# Recognition of an ACT domain-containing protein by an antibody Fv

The target is an ACT domain-containing protein from Digenea: MRRVVIQCRKDEDIPILMEIINSFNALLIRPDTPERFDMIHVEISEESETTLTDFRTELEDRIPDIAVKIF

The starting antibody Fv is: VH: QVQLVQSGAEVKKPGASVKVSCKASGYTFTLYSMNWMRQAPGQGLEWMGWIFITRGMTTYADKFQGRVTFTLDTSISTAYMELSRLRSDDTAVYYCARNALYNWILVVAYWGQGTLVTVSS VL: DVVMTQSPLSLPVTLGQPASISCRSSQSVVYNLGKTVLHWYLQKPGQSPQLLIYLVSNRASGVPDRFSGSGSGTDFTLKISRVEAEDVGVYYCMQYLRYRGTFGQGTKLEIK

Backbone model:
Amino acid sequence: MRRVVIQCRKDEDIPILMEIINSFNALLIRPDTPERFDMIHVEISEESETTLTDFRTELEDRIPDIAVKIF
Amino acid sequence: QVQLVQSGAEVKKPGASVKVSCKASGYTFTLYSMNWMRQAPGQGLEWMGWIFITRGMTTYADKFQGRVTFTLDTSISTAYMELSRLRSDDTAVYYCARNALYNWILVVAYWGQGTLVTVSS
Amino acid sequence: DVVMTQSPLSLPVTLGQPASISCRSSQSVVYNLGKTVLHWYLQKPGQSPQLLIYLVSNRASGVPDRFSGSGSGTDFTLKISRVEAEDVGVYYCMQYLRYRGTFGQGTKLEIK
Repeated sequence: MRRVVIQCRKDEDIPILMEIINSFNALLIRPDTPERFDMIHVEISEESETTLTDFRTELEDRIPDIAVKIF
Repeated sequence: QVQLVQSGAEVKKPGASVKVSCKASGYTFTLYSMNWMRQAPGQGLEWMGWIFITRGMTTYADKFQGRVTFTLDTSISTAYMELSRLRSDDTAVYYCARNALYNWILVVAYWGQGTLVTVSS
Repeated sequence: DVVMTQSPLSLPVTLGQPASISCRSSQSVVYNLGKTVLHWYLQKPGQSPQLLIYLVSNRASGVPDRFSGSGSGTDFTLKISRVEAEDVGVYYCMQYLRYRGTFGQGTKLEIK
């Protein structure tokens, strides 16, 4: 599992962010409440060599002002 | 307001294919995935899968894997479900339904009116 | 697949009386962060299903407060405190754990 930290700058983009997280079978670690946090943490399994690249690319293509850091 | 308007009823013979459309309005089509469900006459609901709107990634329920295809036309805000090699037990009302976000969980929330597909010889 | 089992499958109720519908999952439907991905839908005669309760106990918008949901682990309950004529239909529980859904068989509520 790899940890990915995401900063989503617009509330209107949160639904598509969650759809992308879902489509990659990623696990939401934070936030754990309905309240907005500054940073969104997910864990993702590297099911293929391109999984992390595909995940980052999808986020950046759909949400141009998103910030993504992979640990 | 969110609306999902589906294509009209279809009658098909066994072995044929059917393609049901679902036209969305009242929201930005590319921000939400689309689910498909079906309901045989007098029977319960059955989840068929979903399509991720932004890149066409799909998840199909195991029962339908290999026979169903979900597609999109984003230029007209329309999702499609195609079921091939139809059998009489595929007779059902087919529904599209959009997710909504509740407490960081995606929930199937908004449903189309349904499309009756009848498969008879 | 997670199997959802409802009981009863047929529920005749006297108008104004309480009703209770059970749903059991074949395995835990708790997602990460302790969220239980269990929802209830009502399909009124001739209509599409509509979301009634989400995440075990939260009423969807416009749903009267006579509807309540509860449960944990694998056992869940939908209650109607006082059944009204408009409550007639088929009630489904649904799990959507890891975004792969399954429905219970449905419980048909009728006024007797």

The site centers on a target helix that presents nonpolar I14, P15, I16 and M18 beside polar E19, N22 and S23. It is flanked by a strand carrying target L27, L28 and I29, and by a second helix bearing charged E58, D61 and R62. The heavy chain covers the helices, while the light chain mainly meets the strand.

Numbering is sequential along each chain. All structures and binding effects described here are computed, and none has been tested by experiment.

## Heavy-chain W104G

With heavy-chain W104G in CDR-H3, computed binding goes down. The tryptophan lies against target I14, M18, L28, P31, P34 and I40 and hydrogen-bonds to the backbone of target T33. Glycine has no side chain to cover this nonpolar patch, a likely cause of the loss, although the variant cannot be placed reliably. The starting design remains the incumbent, the best so far.

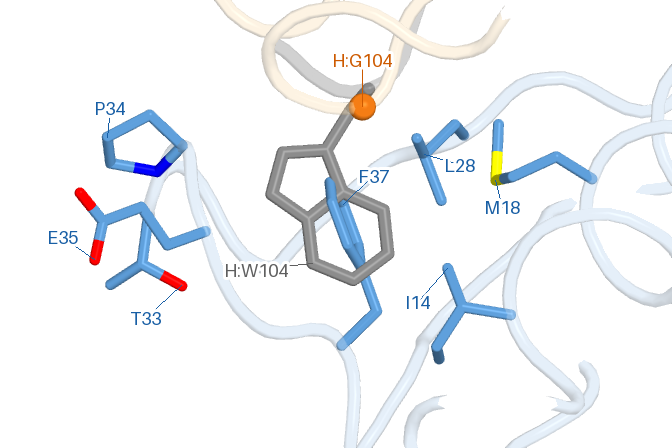
Heavy-chain W104G near target I14, M18, L28 and P34, with the old side chain gray, the new residue orange and target residues blue. The close-ups each come from a single predicted structure, whose polar contacts are dashed; only those that persist from model to model count as bonds in the text.

## Heavy-chain T54S with light-chain N32S and L33D

Combining heavy-chain T54S in CDR-H2 with light-chain N32S and L33D in CDR-L1 gives a poorer predicted binder. In the incumbent, the threonine hydrogen-bonds to target E58, the asparagine bonds to the target L28 backbone, and the leucine touches target L28, I29 and D32. Aspartate may suit those nonpolar and acidic neighbors badly, but the pose is uncertain and no mutation is isolated.

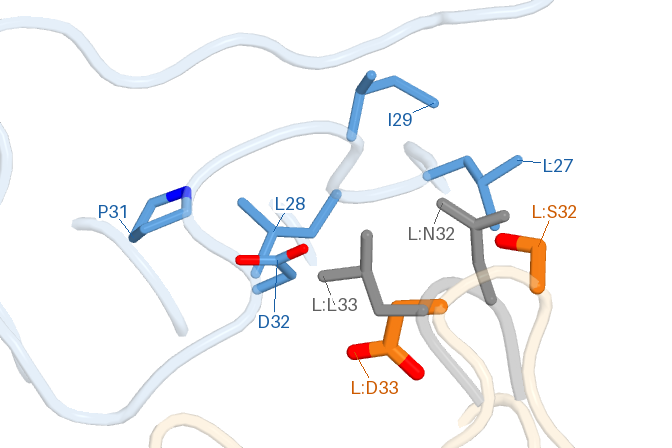
Light-chain L33D and N32S, overlaid on the incumbent's pose, near target L27, L28, I29 and D32.

## Heavy-chain L31V

Heavy-chain L31V in CDR-H1 makes predicted binding much stronger, and the variant becomes the incumbent. Leucine contacts target I16, whereas valine contacts both P15 and I16. The shorter side chain may sit more snugly against the helix, though this modest change does not fully explain so large a gain.

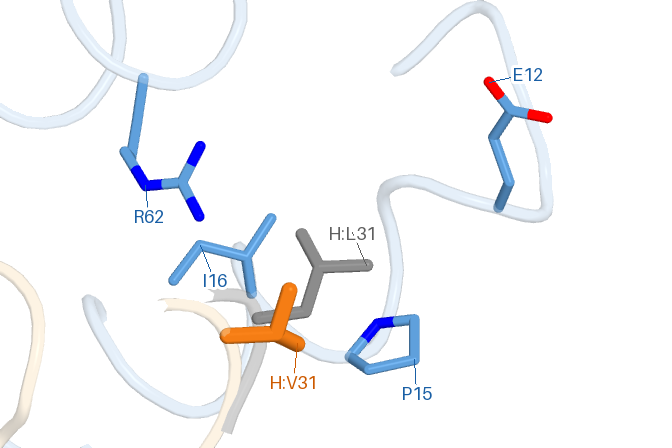
Heavy-chain L31V beside target P15 and I16.

## Heavy-chain W104I

The heavy-chain W104I variant scores far below the incumbent. It gives up the ring that spans target I14, M18, L28, P31 and I40, and no dependable pose emerges. Since isoleucine is also nonpolar, hydrophobicity alone seems insufficient; branching next to the backbone may be the wrong shape here.

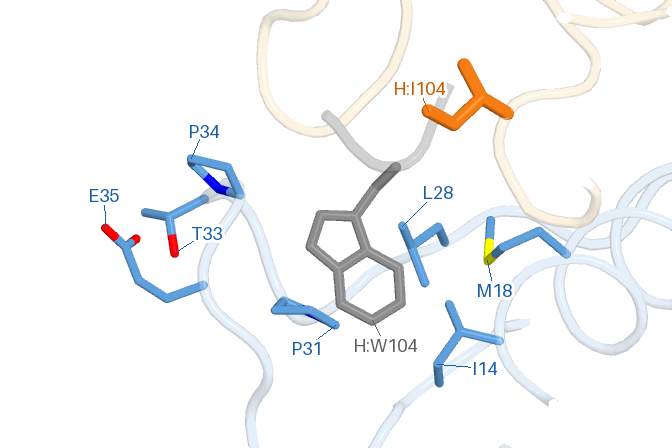
Heavy-chain W104I, superimposed on the incumbent's pose, among target I14, M18, L28 and P31.

## Light-chain Y99G

Computed binding goes up with light-chain Y99G in CDR-L3, and the mutation is carried forward. Tyrosine rests against target N22 and hydrogen-bonds to it, while glycine hardly reaches it. However, neighboring light-chain R98 now meets target L27, suggesting that removing the ring lets the loop settle more favorably.

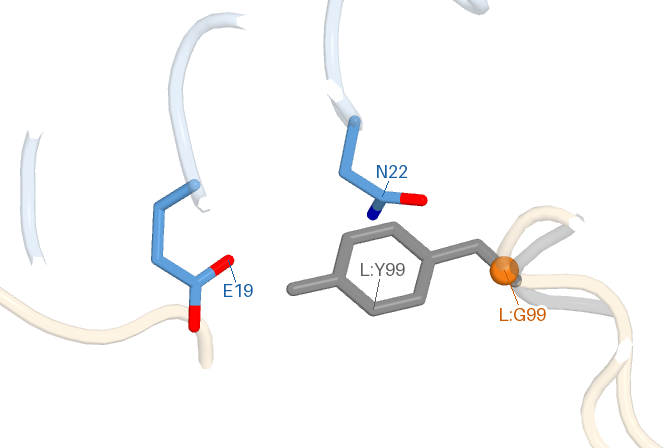
Light-chain Y99G near target E19 and N22.

## Heavy-chain M57R

Heavy-chain M57R in CDR-H2 leaves predicted binding about the same, so the incumbent stays. Arginine keeps methionine's contacts with target S23 and F24, adding a hydrogen bond to the S23 backbone and a salt bridge to target E47. The cost of taking charged groups out of water may offset these additions.

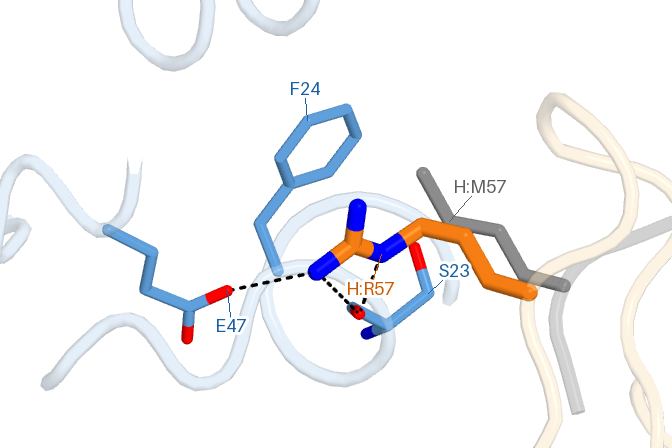
Heavy-chain M57R with target S23, F24 and E47.

## Heavy-chain I53G and M57R with light-chain L33F

Together, heavy-chain I53G and M57R and light-chain L33F yield a better predicted binder, the new incumbent. Phenylalanine reaches target L28 and P31, more suitable nonpolar partners than target D32, which the leucine touches. Arginine again bonds to the target S23 backbone, and glycine, like isoleucine, only grazes target R62. Heavy-chain T54 loses its hydrogen bonds to target E58 and R62. Because M57R alone is neutral, the gain probably involves one or both of the other mutations.

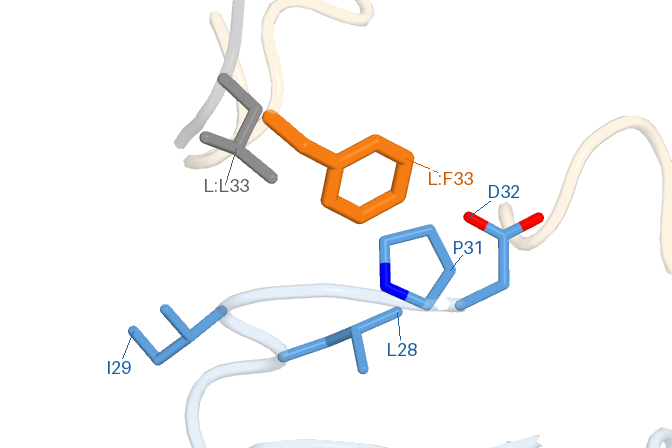
Light-chain L33F beside target L28, I29, P31 and D32.

## Heavy-chain F52M and W104H with light-chain Y31L

Predicted binding is much weaker with heavy-chain F52M and W104H plus light-chain Y31L. Methionine retains target E19 and I20 but loses S23. Histidine leaves the tryptophan's nonpolar patch for target F37, and leucine forfeits tyrosine's hydrogen bond to the target L28 backbone. Despite some new contacts elsewhere, the interface appears to loosen in several places.

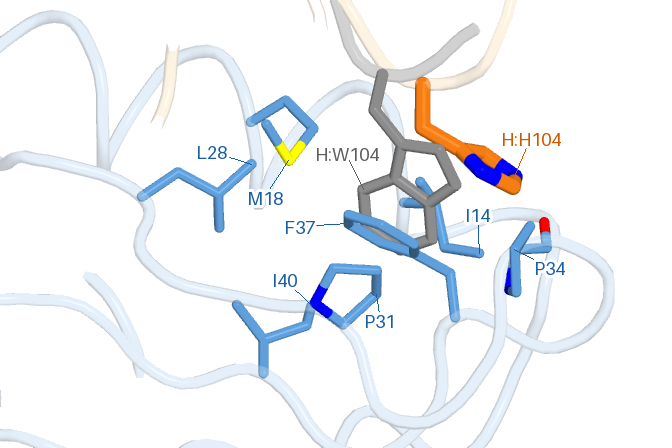
Heavy-chain W104H with target M18, L28, F37 and I40.

## Heavy-chain S33N with light-chain N32S and R98N

Heavy-chain S33N with light-chain N32S and R98N sends computed binding sharply down. Heavy-chain N33 preserves the hydrogen bonds to target E19, and light-chain S32 trades contact with target L27 for packing and a backbone bond at L28. The clearest loss is at light-chain position 98, where the shorter asparagine gives up arginine's bonds to target N25 and its contact with L27. That loss is a plausible cause, though it is not tested alone.

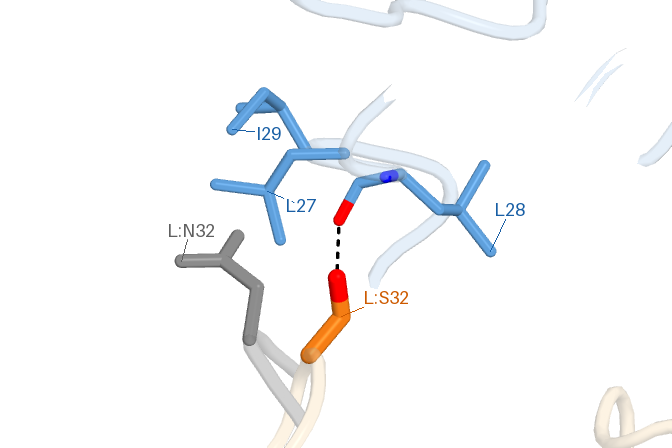
Light-chain N32S alongside target L27, L28 and I29.

## Light-chain G99T

The light-chain G99T variant scores about level with the incumbent and is not retained. Glycine's backbone hydrogen bond to target N22 gives way to packing by threonine, while light-chain N32 gains a bond to the target L28 backbone. The position seems to accommodate a small side chain more readily than tyrosine's ring.

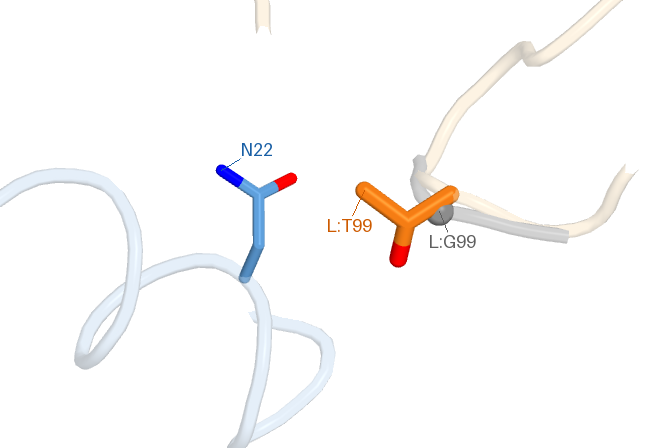
Light-chain G99T next to target N22.

## Heavy-chain W104L

Computed binding is essentially unchanged by heavy-chain W104L, and the incumbent keeps tryptophan. Leucine holds target M18 and L28 but loses I14, P31 and I40, while light-chain N32 gains a bond to the target L28 backbone. Covering M18 and L28 may be enough. Leucine branches farther from the backbone than isoleucine, which could explain their different outcomes, although they are tested in different incumbents.

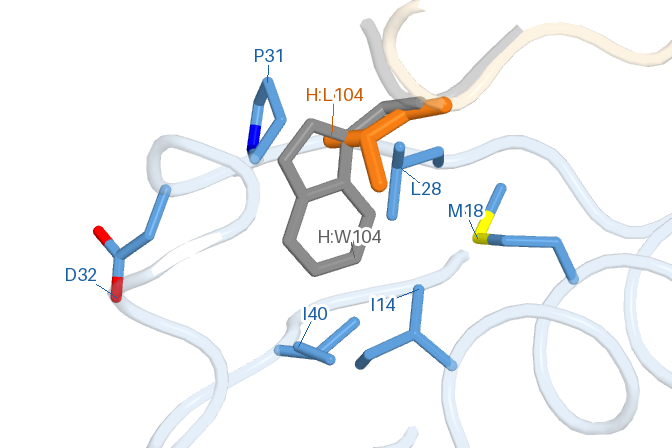
Heavy-chain W104L among target I14, M18, L28, P31 and I40.

## Heavy-chain S33T

Heavy-chain S33T gives a comparable predicted binder, and serine stays. Both residues hydrogen-bond to target E19 through backbone and side chain, so the shared hydroxyl probably does the same job. Light-chain N32 loses contact with target L27 at no evident cost.

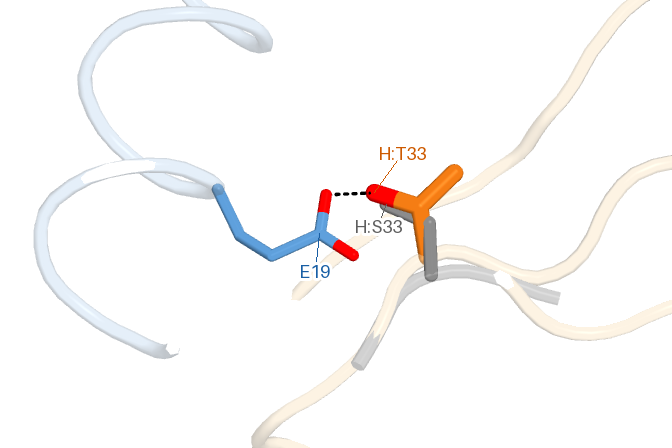
Heavy-chain S33T beside target E19.

## Heavy-chain T54F, R55Y and R57G

A variant carrying heavy-chain T54F, R55Y and R57G is expected to be a much weaker binder. Phenylalanine gains packing against target E58 and R62, but tyrosine cannot replace arginine's salt bridges to target E58 and D61, and glycine abandons target S23 and F24. Heavy-chain T30 also loses a hydrogen bond to target R62. Removing positive charge opposite the acidic residues probably contributes.

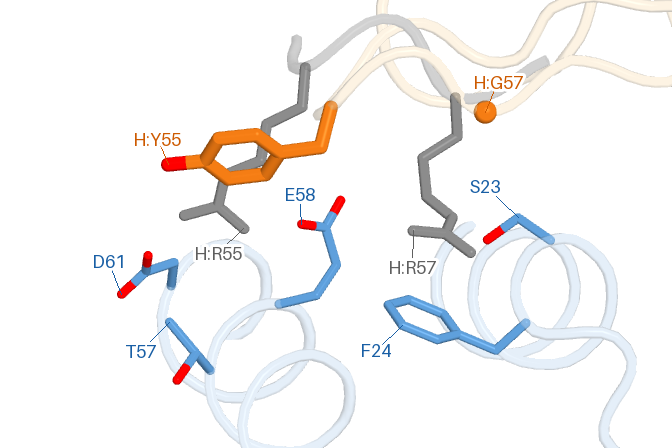
Heavy-chain R55Y and R57G with target S23, F24, E58 and D61.

## Heavy-chain Y32W and L101S with light-chain R98Y

With heavy-chain Y32W and L101S and light-chain R98Y, the design scores far below the incumbent. The original tyrosine and leucine together cover target I14, P15 and M18, and the arginine bonds to target N25. A small, polar serine seems ill suited to that nonpolar surface, but the modeled complex is too uncertain to show which contacts survive.

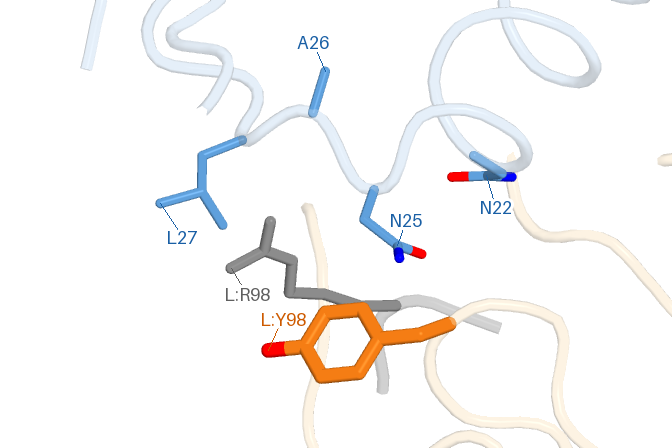
Light-chain R98Y near target N22, N25 and L27.

## Heavy-chain F52N, R55M and L106I

Heavy-chain F52N, R55M and L106I produce a far poorer predicted binder. In the incumbent, the phenylalanine lies across target E19, I20 and S23, the arginine pairs with target E58 and D61, and the leucine touches target E19 and N22. Losing both an aromatic surface and a charge may be costly, though no trustworthy pose is available to check this.

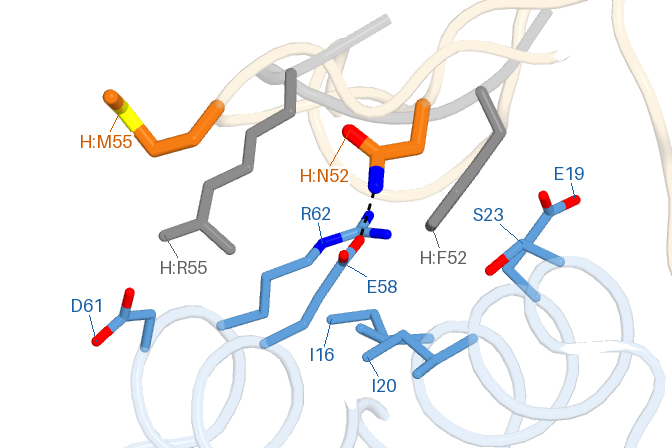
Heavy-chain F52N and R55M with target E19, I20, S23, E58 and D61.

## Heavy-chain S33Y, R55W and W104Y

Computed binding drops steeply with heavy-chain S33Y, R55W and W104Y. A bulky ring replaces the serine at target E19, the charge facing target E58 and D61 disappears, and a phenol replaces the indole over target M18 and L28. Crowding and lost charge pairing are possible causes, but the variant's placement is unresolved.

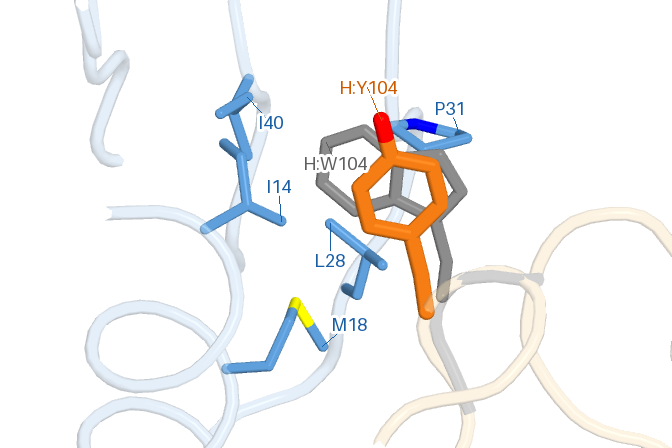
Heavy-chain W104Y, laid onto the incumbent's pose, near target I14, M18, L28, P31 and I40.

## The resulting design

The best design overall carries heavy-chain L31V, I53G and M57R with light-chain L33F and Y99G. Its predicted binding is much stronger than that of the starting Fv, and its interface is modeled with confidence.

Its sequence is: VH: QVQLVQSGAEVKKPGASVKVSCKASGYTFTVYSMNWMRQAPGQGLEWMGWIFGTRGRTTYADKFQGRVTFTLDTSISTAYMELSRLRSDDTAVYYCARNALYNWILVVAYWGQGTLVTVSS VL: DVVMTQSPLSLPVTLGQPASISCRSSQSVVYNFGKTVLHWYLQKPGQSPQLLIYLVSNRASGVPDRFSGSGSGTDFTLKISRVEAEDVGVYYCMQYLRGRGTFGQGTKLEIK

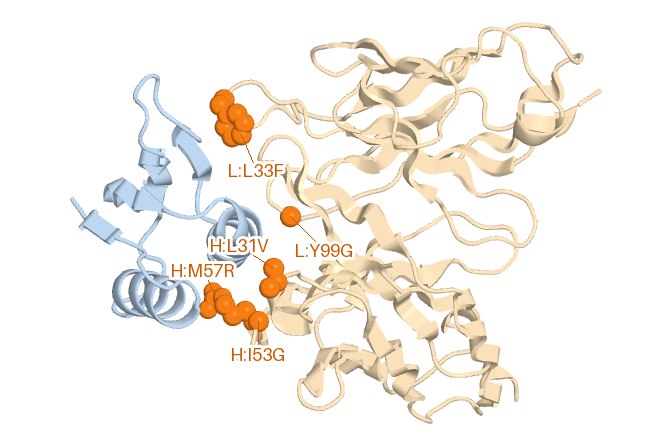
The whole final complex, with the target pale blue, the binder pale orange and side chains that differ from the start as orange spheres.

## What this target wants from a binder

The predictions favor well-shaped nonpolar side chains on the target's hydrophobic surfaces: valine at heavy-chain 31 against target I16, and tryptophan or leucine at heavy-chain 104 over target M18 and L28. They also favor serine or threonine at heavy-chain 33 for target E19, and glycine or threonine at light-chain 99 beside target N22.

Other preferences are less certain because they rest on combined mutations. Heavy-chain F52 and L101 supply nonpolar cover for the central helix, and aromatic light-chain Y31 and F33 meet the strand. Arginine at heavy-chain 55 pairs with target E58 and D61, while arginine at light-chain 98 reaches target N25.

The predictions argue against glycine or isoleucine at heavy-chain 104, tyrosine at light-chain 99, and replacing several of these anchors at once. Extra polar contacts, as heavy-chain M57R shows, do not necessarily raise computed binding.